# Side-chain substitutions in a nanobody against a Shewanella monooxygenase

The target, an antibiotic biosynthesis monooxygenase from Shewanella: MIAVIFEVVPTKEGKEEYLHVAAEMRQYLEGRKGLISIERFQSLTDDGKVLSLSFWDDMASITQWRNQMAHSIAEQTGIVPCLFNAYRIRVAEVVQDYSETVHEAAE

The starting nanobody: QVQLVESGGGMVQPGGSLRLSCAASGFTDNDFYMSWVRRAPGKGPEWVSTISEDGSSTSYADSVKGRFTISRDNAKNTLYLQMNSLKPEDTALYYCATIRVFIFAGLQHWGQGTQVTVSS

Here is the predicted structure of the unmutated complex.
């Protein structure tokens, strides 16, 4: 199991657009082979920082997604402005996975 | 600072050949896709070809298949487009682009373009 840890600092002008594009892309990712889960988090201490955290079966699944997206972006031919001031990506192997539901959430 | 500089454009007769180059600088790695996009006079942009990071996957628009070949040399950070059997319809400003894909997003950088003119 591979974790993809994507930290991004959107531009002030591009933050809403980044979050909008990311929400639209989630629809294409849901149910995708090799994707286990994906979620975005807002930093509690830095309003300008967003974290995208995803878990994948293997590196091949990640590469296949990247290939598909690169071809799609290239074929759109629109000028896409840079929405980021900064980013960092870490790709890591998950060596232990543990969870527990302590209390059932109310419906 | 990232830069993309296209070169190799010019005037050529129908049936001729040209080789375009795009020199990439300011990148810290080669982990990005590259593409060629062209804009003919009075028309919108048209995708031409795309190549993967290691060159193992390529794709072409139907209008150029069998005539154009995309390649890259990662040791030189340079993208190429070999254009054979050129037609007047291939007249356009040709742009180089890089595409880095994250899960939700892509980053693109564009060059300024190089002019290709095919006329007798």
């Amino acid at each position: 199991m591979i974790a993809v840890i994507f930290e991004v600092v959107p531009t002030k002008e591009g933050k809403e657009e980044y979050l909008h594009v990311a929400a639209e892309m989630r629809q294409y990712l849901e149910g995708r082979k090799g994707l286990i889960s994906i979620e975005r988090f807002q930093s509690l201490t830095d309003d300008g920082k967003v974290l995208s955290l995803s878990f994948w079966d293997d590196m091949a699944s990640i590469t296949q997604w990247r290939n598909q997206m690169a071809h799609s972006i290239a074929e759109q031919t629109g000028i896409v402005p840079c929405l980021f001031n900064a980013y960092r990506i870490r790709v890591a192997e998950v060596v232990q996975d543990y969870s527990e539901t302590v209390h059932e959430a109310a419906e | 600072q990232v830069q993309l500089v296209e070169s190799g454009g010019g005037m050529v007769q129908p049936g001729g050949s040209l080789r375009l180059s795009c020199a990439a600088s300011g990148f810290t790695d080669n982990d990005f896709y590259m593409s060629w996009v062209r804009r003919a006079p009075g028309k919108g942009p048209e995708w031409v070809s795309t190549i993967s990071e290691d060159g193992s996957s390529t794709s072409y628009a139907d209008s150029v298949k069998g005539r154009f070949t995309i390649s890259r040399d990662n040791a030189k950070n340079t993208l190429y487009l070999q254009m054979n059997s050129l037609k007047p319809e291939d007249t356009a400003l040709y742009y180089c682009a890089t595409i880095r894909v994250f899960i939700f997003a892509g980053l693109q950088h564009w060059g300024q373009g190089t002019q290709v003119t095919v006329s007798s």

Numbering is sequential along each chain and follows no antibody scheme. The site combined a helical face of the target around R66–E75, the loop after it, and strand residues including F6, I38, W56 and Y87. The binder's CDR3 reached all of these regions, while CDR1, CDR2 and the framework lay along the helix and loop. Every structure here was modeled, and every binding outcome is a prediction, with nothing measured.

1. The first step made Y33→A/R100→F/I103→L in the binder. Y33 had packed against target R66, N67 and A70 and hydrogen-bonded to N67, R100 had bonded to target Y87, and I103 had touched target I38, W56 and W65. With these substitutions, the binder was expected to bind less tightly, so the start was retained. No reliable pose emerged to show why.

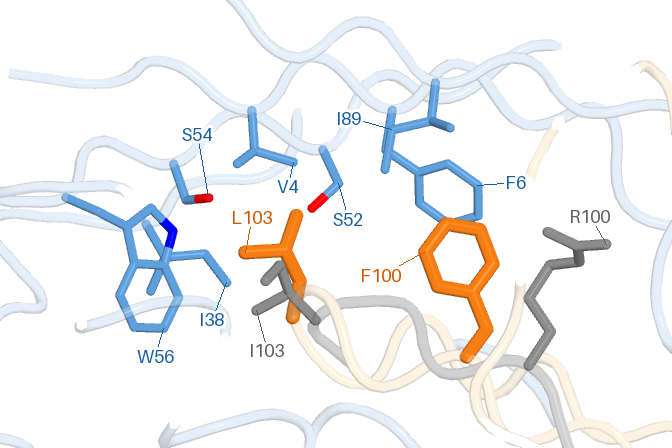
I103→L and R100→F, with old side chains gray, new ones orange, and target residues including F6, I38 and W56 blue. Each close-up shows one of several predicted models, with close polar atoms joined by dashes; a bond that most other predictions lack is treated as absent in the text.

2. A105→F/L107→F enlarged two CDR3 residues: A105 had rested on target F84, and L107 on target C82, F84 and Y87. Grafting them onto the start improved its predicted grip, and both were carried forward. F105 still met target F84, while F107 lay against target P81, C82 and Y87. Binder V101 and Q108 gained backbone hydrogen bonds to target R66 and V80, respectively, suggesting a better-seated loop.

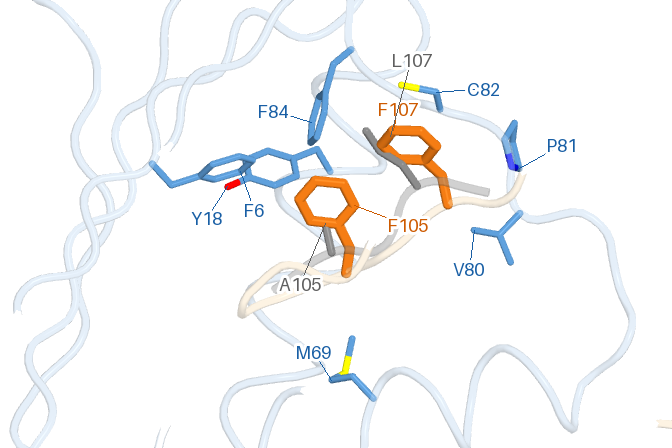
A105→F and L107→F beside target P81, C82 and F84.

3. Y33→N/V101→Y/Q108→I changed the tyrosine bonded to target N67, the valine against target R66, M69 and A70, and the glutamine at target I73 and V80. This variant's predicted binding was far weaker than that of the best design so far. It could not be placed reliably, though lost hydrogen bonds and crowding at the helix were plausible causes.

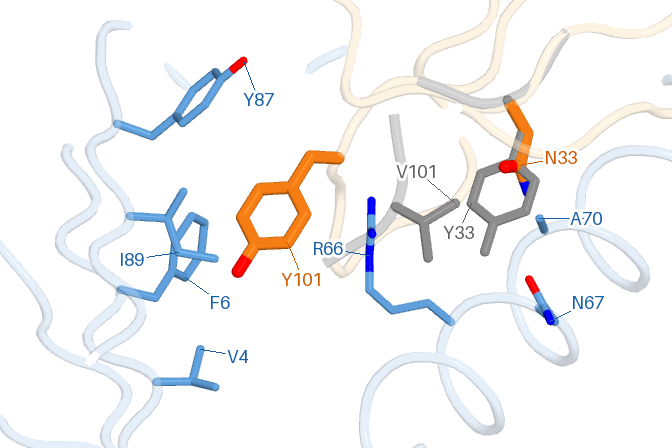
V101→Y and Y33→N, laid onto the earlier design's pose near target R66, N67 and A70.

4. Y33→I/S57→V/V101→L altered the same tyrosine and valine on the target helix, plus a CDR2 serine that grazed target N67. The binder was expected to bind much less tightly. Its pose was uncertain, but isoleucine has neither tyrosine's ring nor its hydroxyl, which may have contributed.

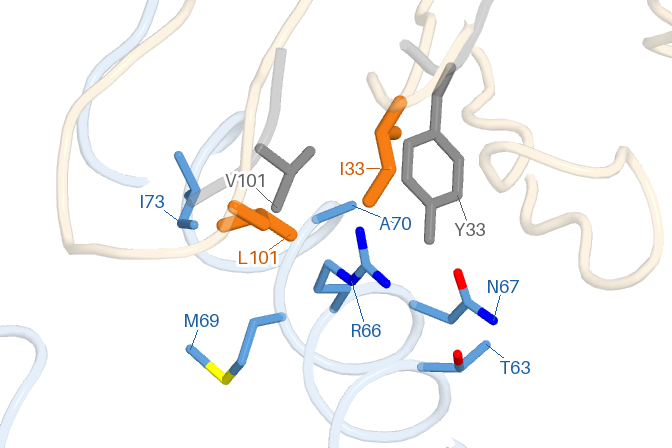
V101→L and Y33→I near target R66, N67, M69 and A70.

5. Y33→W/F102→L enlarged the ring beside target N67 and removed the one against target F6 and Y87. Adding this pair greatly loosened the predicted grip. Without a dependable pose, the loss could not be assigned to either substitution.

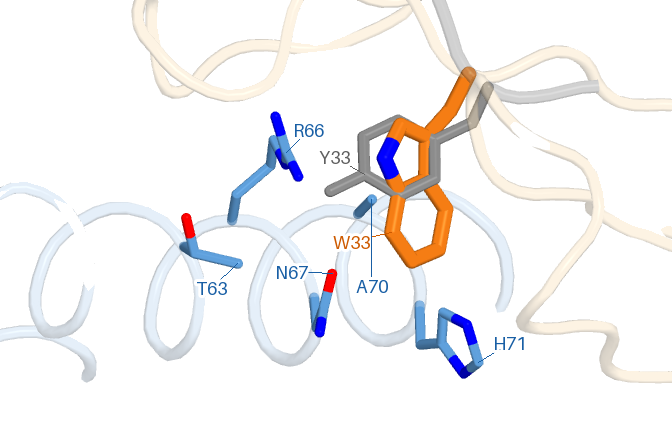
Y33→W near target R66, N67 and A70.

6. F105→A alone took away a ring that had leaned on target F84. Predicted binding was on par with that of the best design so far, which kept F105. Alanine still reached F84 and also touched target Y18. The ring therefore seemed dispensable, pointing to binder F107 as the likely source of the gain in step 2.

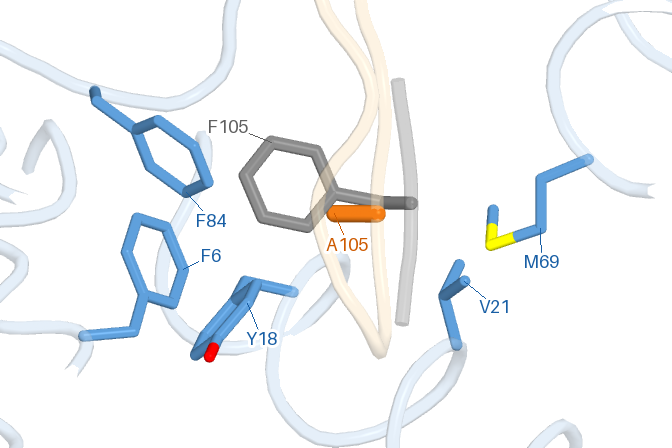
F105→A beside target Y18 and F84.

7. F107→A removed the ring lying against target P81, C82 and Y87. With alanine there, the binder was expected to bind less tightly. A107 only brushed target C82, and binder V101 lost its backbone bond to target R66. The ring probably both filled space and steadied CDR3.

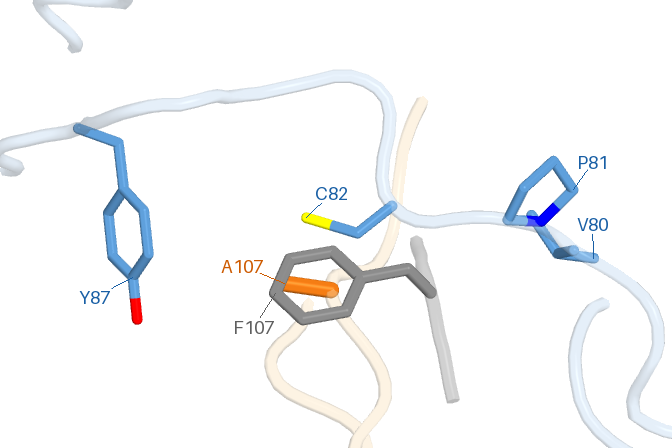
F107→A beside target P81, C82 and Y87.

8. In S35→I/R100→W/F105→S, the serine and arginine had been making only glancing contact with target A74 and Y87, respectively, while F105 sat on target F84. Grafting these on sharply weakened the predicted hold. No trustworthy pose resulted; the added bulk at binder positions 35 and 100 may have been hard to accommodate.

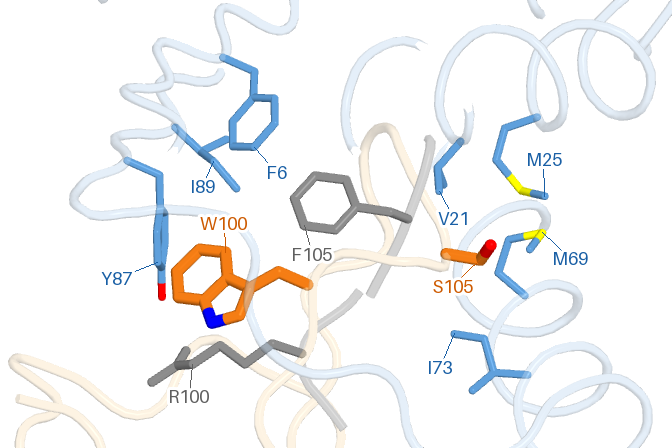
F105→S and R100→W near target F6, M69 and Y87.

9. S52→E/I103→F changed a CDR2 serine that skimmed target N67 and an isoleucine nestled against target V4, W56 and W65. Computed binding was far weaker than for the best design so far. The pose was unresolved, so an oversized ring at binder position 103 was only one possible explanation.

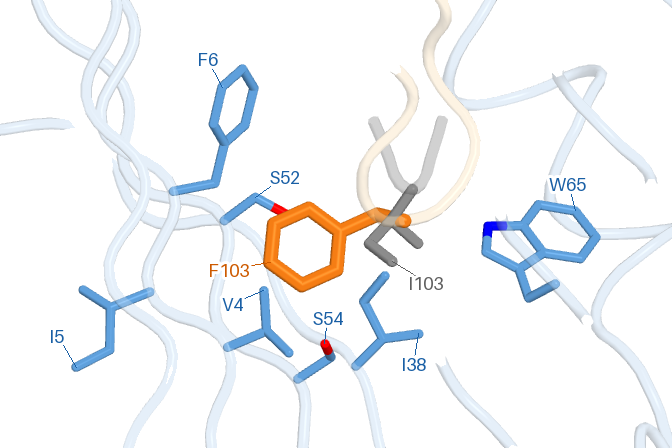
I103→F among target V4, F6, I38 and W65.

10. Y33→K/S52→F replaced two binder residues at target N67, one hydrogen-bonded to it and one scarcely in contact. This binder was expected to bind far less tightly, and it had no reliable placement. Lysine near target R66 might have added charge repulsion to the loss of ring packing.

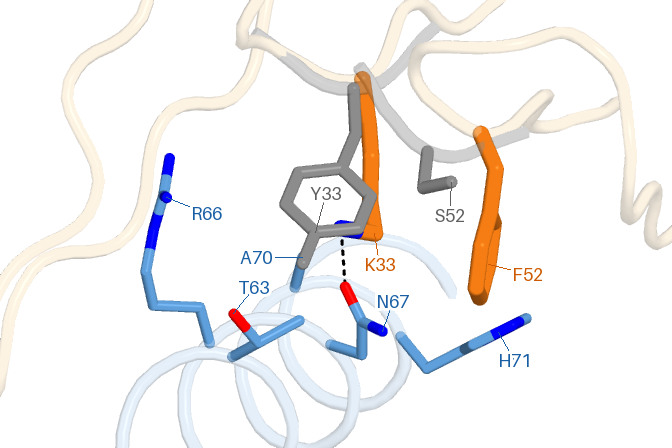
Y33→K and S52→F near target R66, N67 and H71.

11. D31→Q/F105→A/G106→A changed an aspartate salt-bridged to target R66, the ring on target F84, and a glycine lightly touching target M69, I73 and V80. Together they improved the predicted grip and were carried forward. Q31 had no lasting contact, A105 met target Y18 and F84, and A106 remained peripheral. These contacts did not explain the gain, although replacing glycine may have stiffened CDR3.

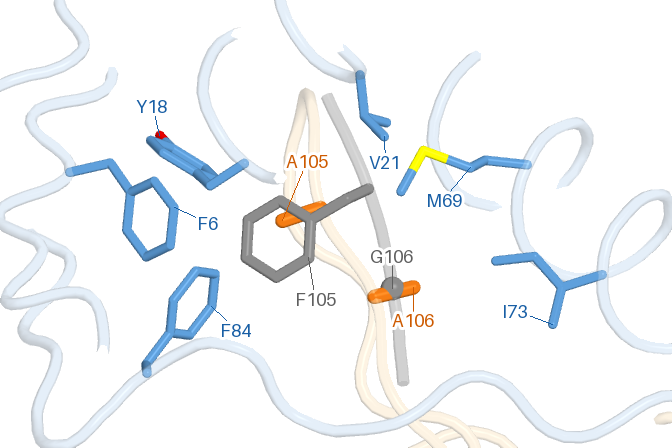
F105→A and G106→A near target Y18, M69, I73 and F84.

12. F104→D put a small acid where a CDR3 ring had contacted target A22, M25, L29, I38 and R40. Predicted binding was stronger than that of the best design so far, and D104 was kept. It still touched target A22 and I38, while forming salt bridges with target R26 and R40 and a hydrogen bond to target S52. Despite its hydrophobic residues, this pocket apparently preferred a partner for its arginines.

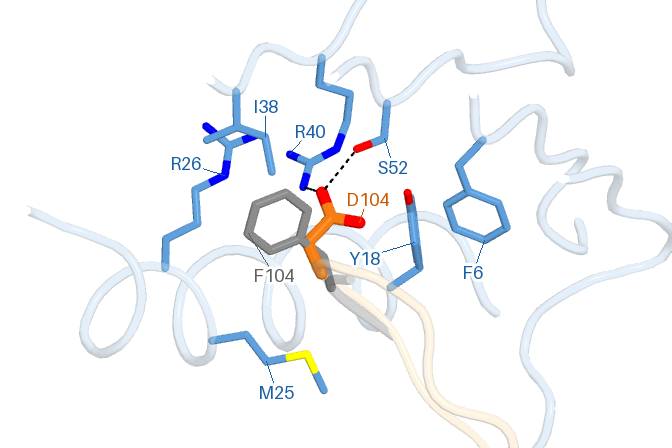
F104→D among target R26, I38, R40 and S52.

13. V101→Y/A105→G enlarged the valine against target R66, M69 and A70 and removed the methyl group on target F6. With this pair, much weaker binding was expected. No pose could be trusted, but as in step 3, tyrosine may have been too large to sit against the helix.

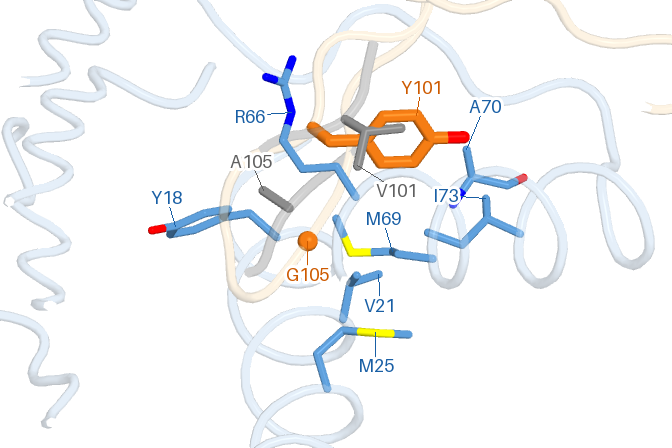
V101→Y and A105→G near target Y18, R66, M69 and A70.

14. A106→P changed a residue in faint contact with target M25, M69, I73, V80 and P81. Introducing proline greatly loosened the predicted grip. It packed against target V21 and I73, but binder Y33 lost its packing with target R66 and its bond to the target N67 backbone. Proline's constrained backbone probably shifted how the binder sat.

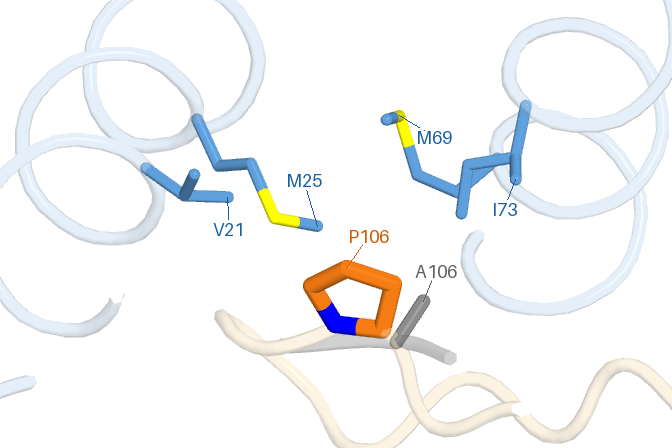
A106→P beside target V21, M25, M69 and I73.

15. F102→P/F107→M removed two rings that shared target F84 and Y87, with F102 also on target F6 and F107 on target C82. Modeled binding was weaker than for the best design so far. P102 met target F6 and I89, and M107 met target F6, F84 and Y87. Binder Y33 again lost contacts, so the new packing may have come at the expense of the fit on the helix.

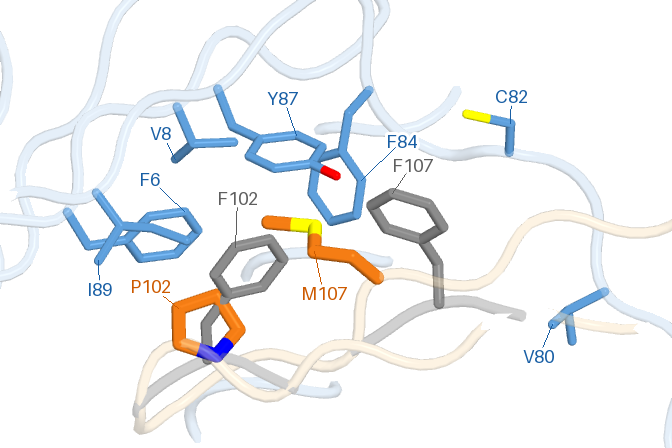
F107→M and F102→P near target F6, F84, Y87 and I89.

16. E53→D/F107→L shortened the CDR2 acid salt-bridged to target R66 and replaced the ring on target C82, F84 and Y87. The binder was expected to bind less tightly. L107 kept those neighbors, but D53 hardly reached target R66, and binder Q108 lost its backbone pairing with target V80. The shorter acid and the missing ring could each have contributed.

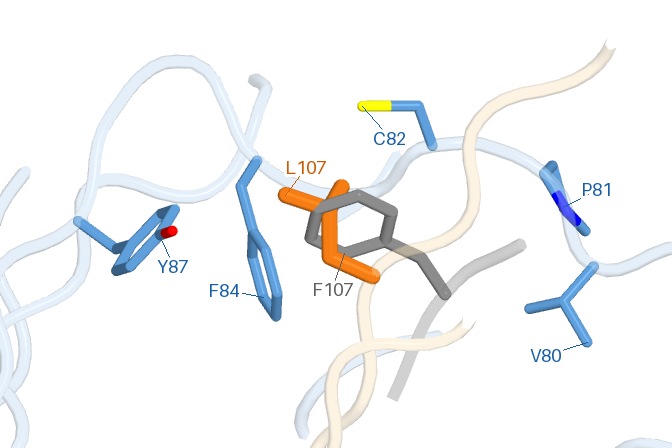
F107→L beside target C82, F84 and Y87.

17. A106→P/F107→S changed the alanine grazing the target's helices and loop, along with the ring on target C82, F84 and Y87. Grafting these on weakened the predicted hold by a large margin. P106 met target V21, M25 and I73, while S107 merely brushed target F84. The likely problems of steps 7 and 14, missing bulk and a constrained backbone, appeared together.

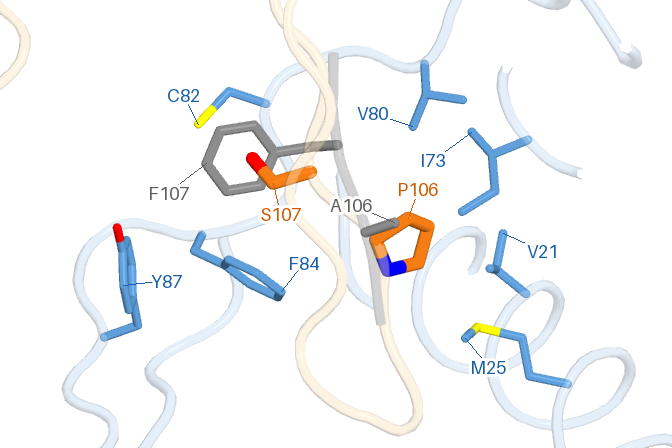
A106→P and F107→S near target V21, M25, I73 and F84.

18. S57→I/I103→L altered a serine at the edge of target N67 and the isoleucine against target V4, L29, W56 and W65. Predicted binding fell below that of the best design so far. I57 stayed marginal, while L103 kept its backbone bond to target W65 but packed only against target V4 and W56. Leucine's different branching probably filled the pocket less well, though it was not tested alone.

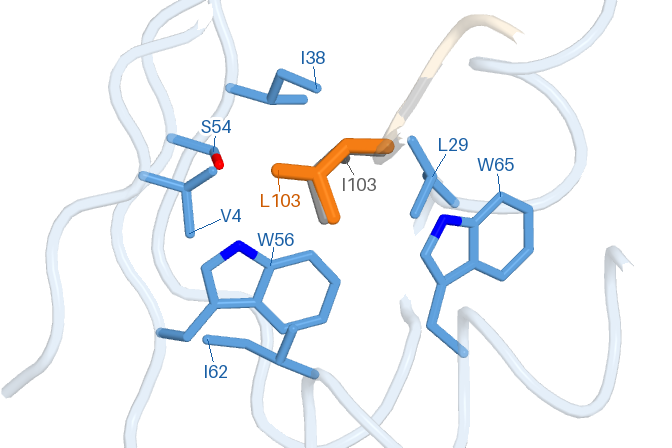
I103→L among target V4, L29, W56 and W65.

19. R100→L replaced the arginine hydrogen-bonded to target Y87. With leucine, the binder was expected to bind far less tightly. L100 made no persistent contact, binder Y33 lost its bond to the target N67 backbone, and binder W47 left target H71. Arginine may have helped orient the binder, since its own bond, absent in an earlier best design, hardly explained so large a loss.

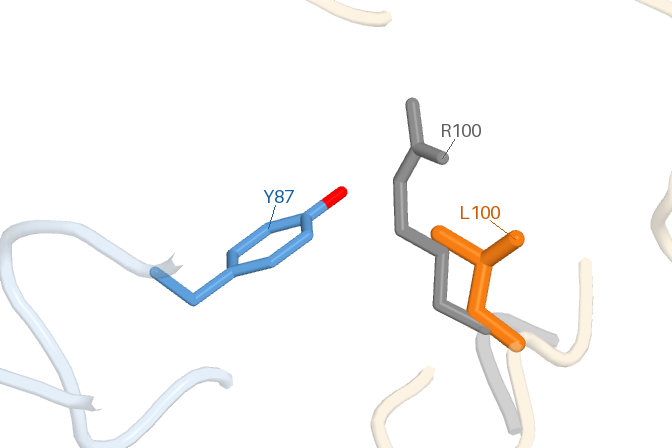
R100→L beside target Y87.

The best design overall came from step 12. It differed from the start by D31→Q/F104→D/G106→A/L107→F and was predicted to bind far more tightly.

Its sequence: QVQLVESGGGMVQPGGSLRLSCAASGFTDNQFYMSWVRRAPGKGPEWVSTISEDGSSTSYADSVKGRFTISRDNAKNTLYLQMNSLKPEDTALYYCATIRVFIDAAFQHWGQGTQVTVSS

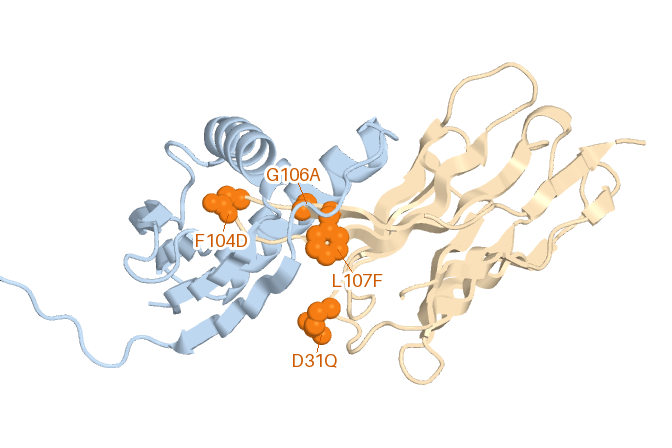
The whole final complex, with the target pale blue, the binder pale orange, and side chains that differ from the start as orange spheres.

The predictions favored an interface carried mainly by CDR3. Single substitutions gave the clearest support for aspartate at binder position 104, facing target R26 and R40; phenylalanine at 107, against target C82, F84 and Y87; and arginine at 100, near target Y87. Alanine sufficed at binder position 105 and was compatible with 106.

Combined substitutions suggested, less firmly, keeping a compact V101 against the target helix, an aromatic F102 on target F6, and I103 in the hydrophobic pocket by target W56 and W65. They likewise favored binder Y33 for packing and hydrogen bonding at target N67, E53 for its reach to target R66, and Q108 for its bonds to the target V80 backbone. Framework residues V37, P45 and W47 added packing but were never varied.

The predictions argued against proline at binder position 106, leucine at 100 and small side chains at 107. Every variant that replaced Y33 or put an aromatic ring at 101 or 103 was also predicted to bind more weakly, although each carried other substitutions too.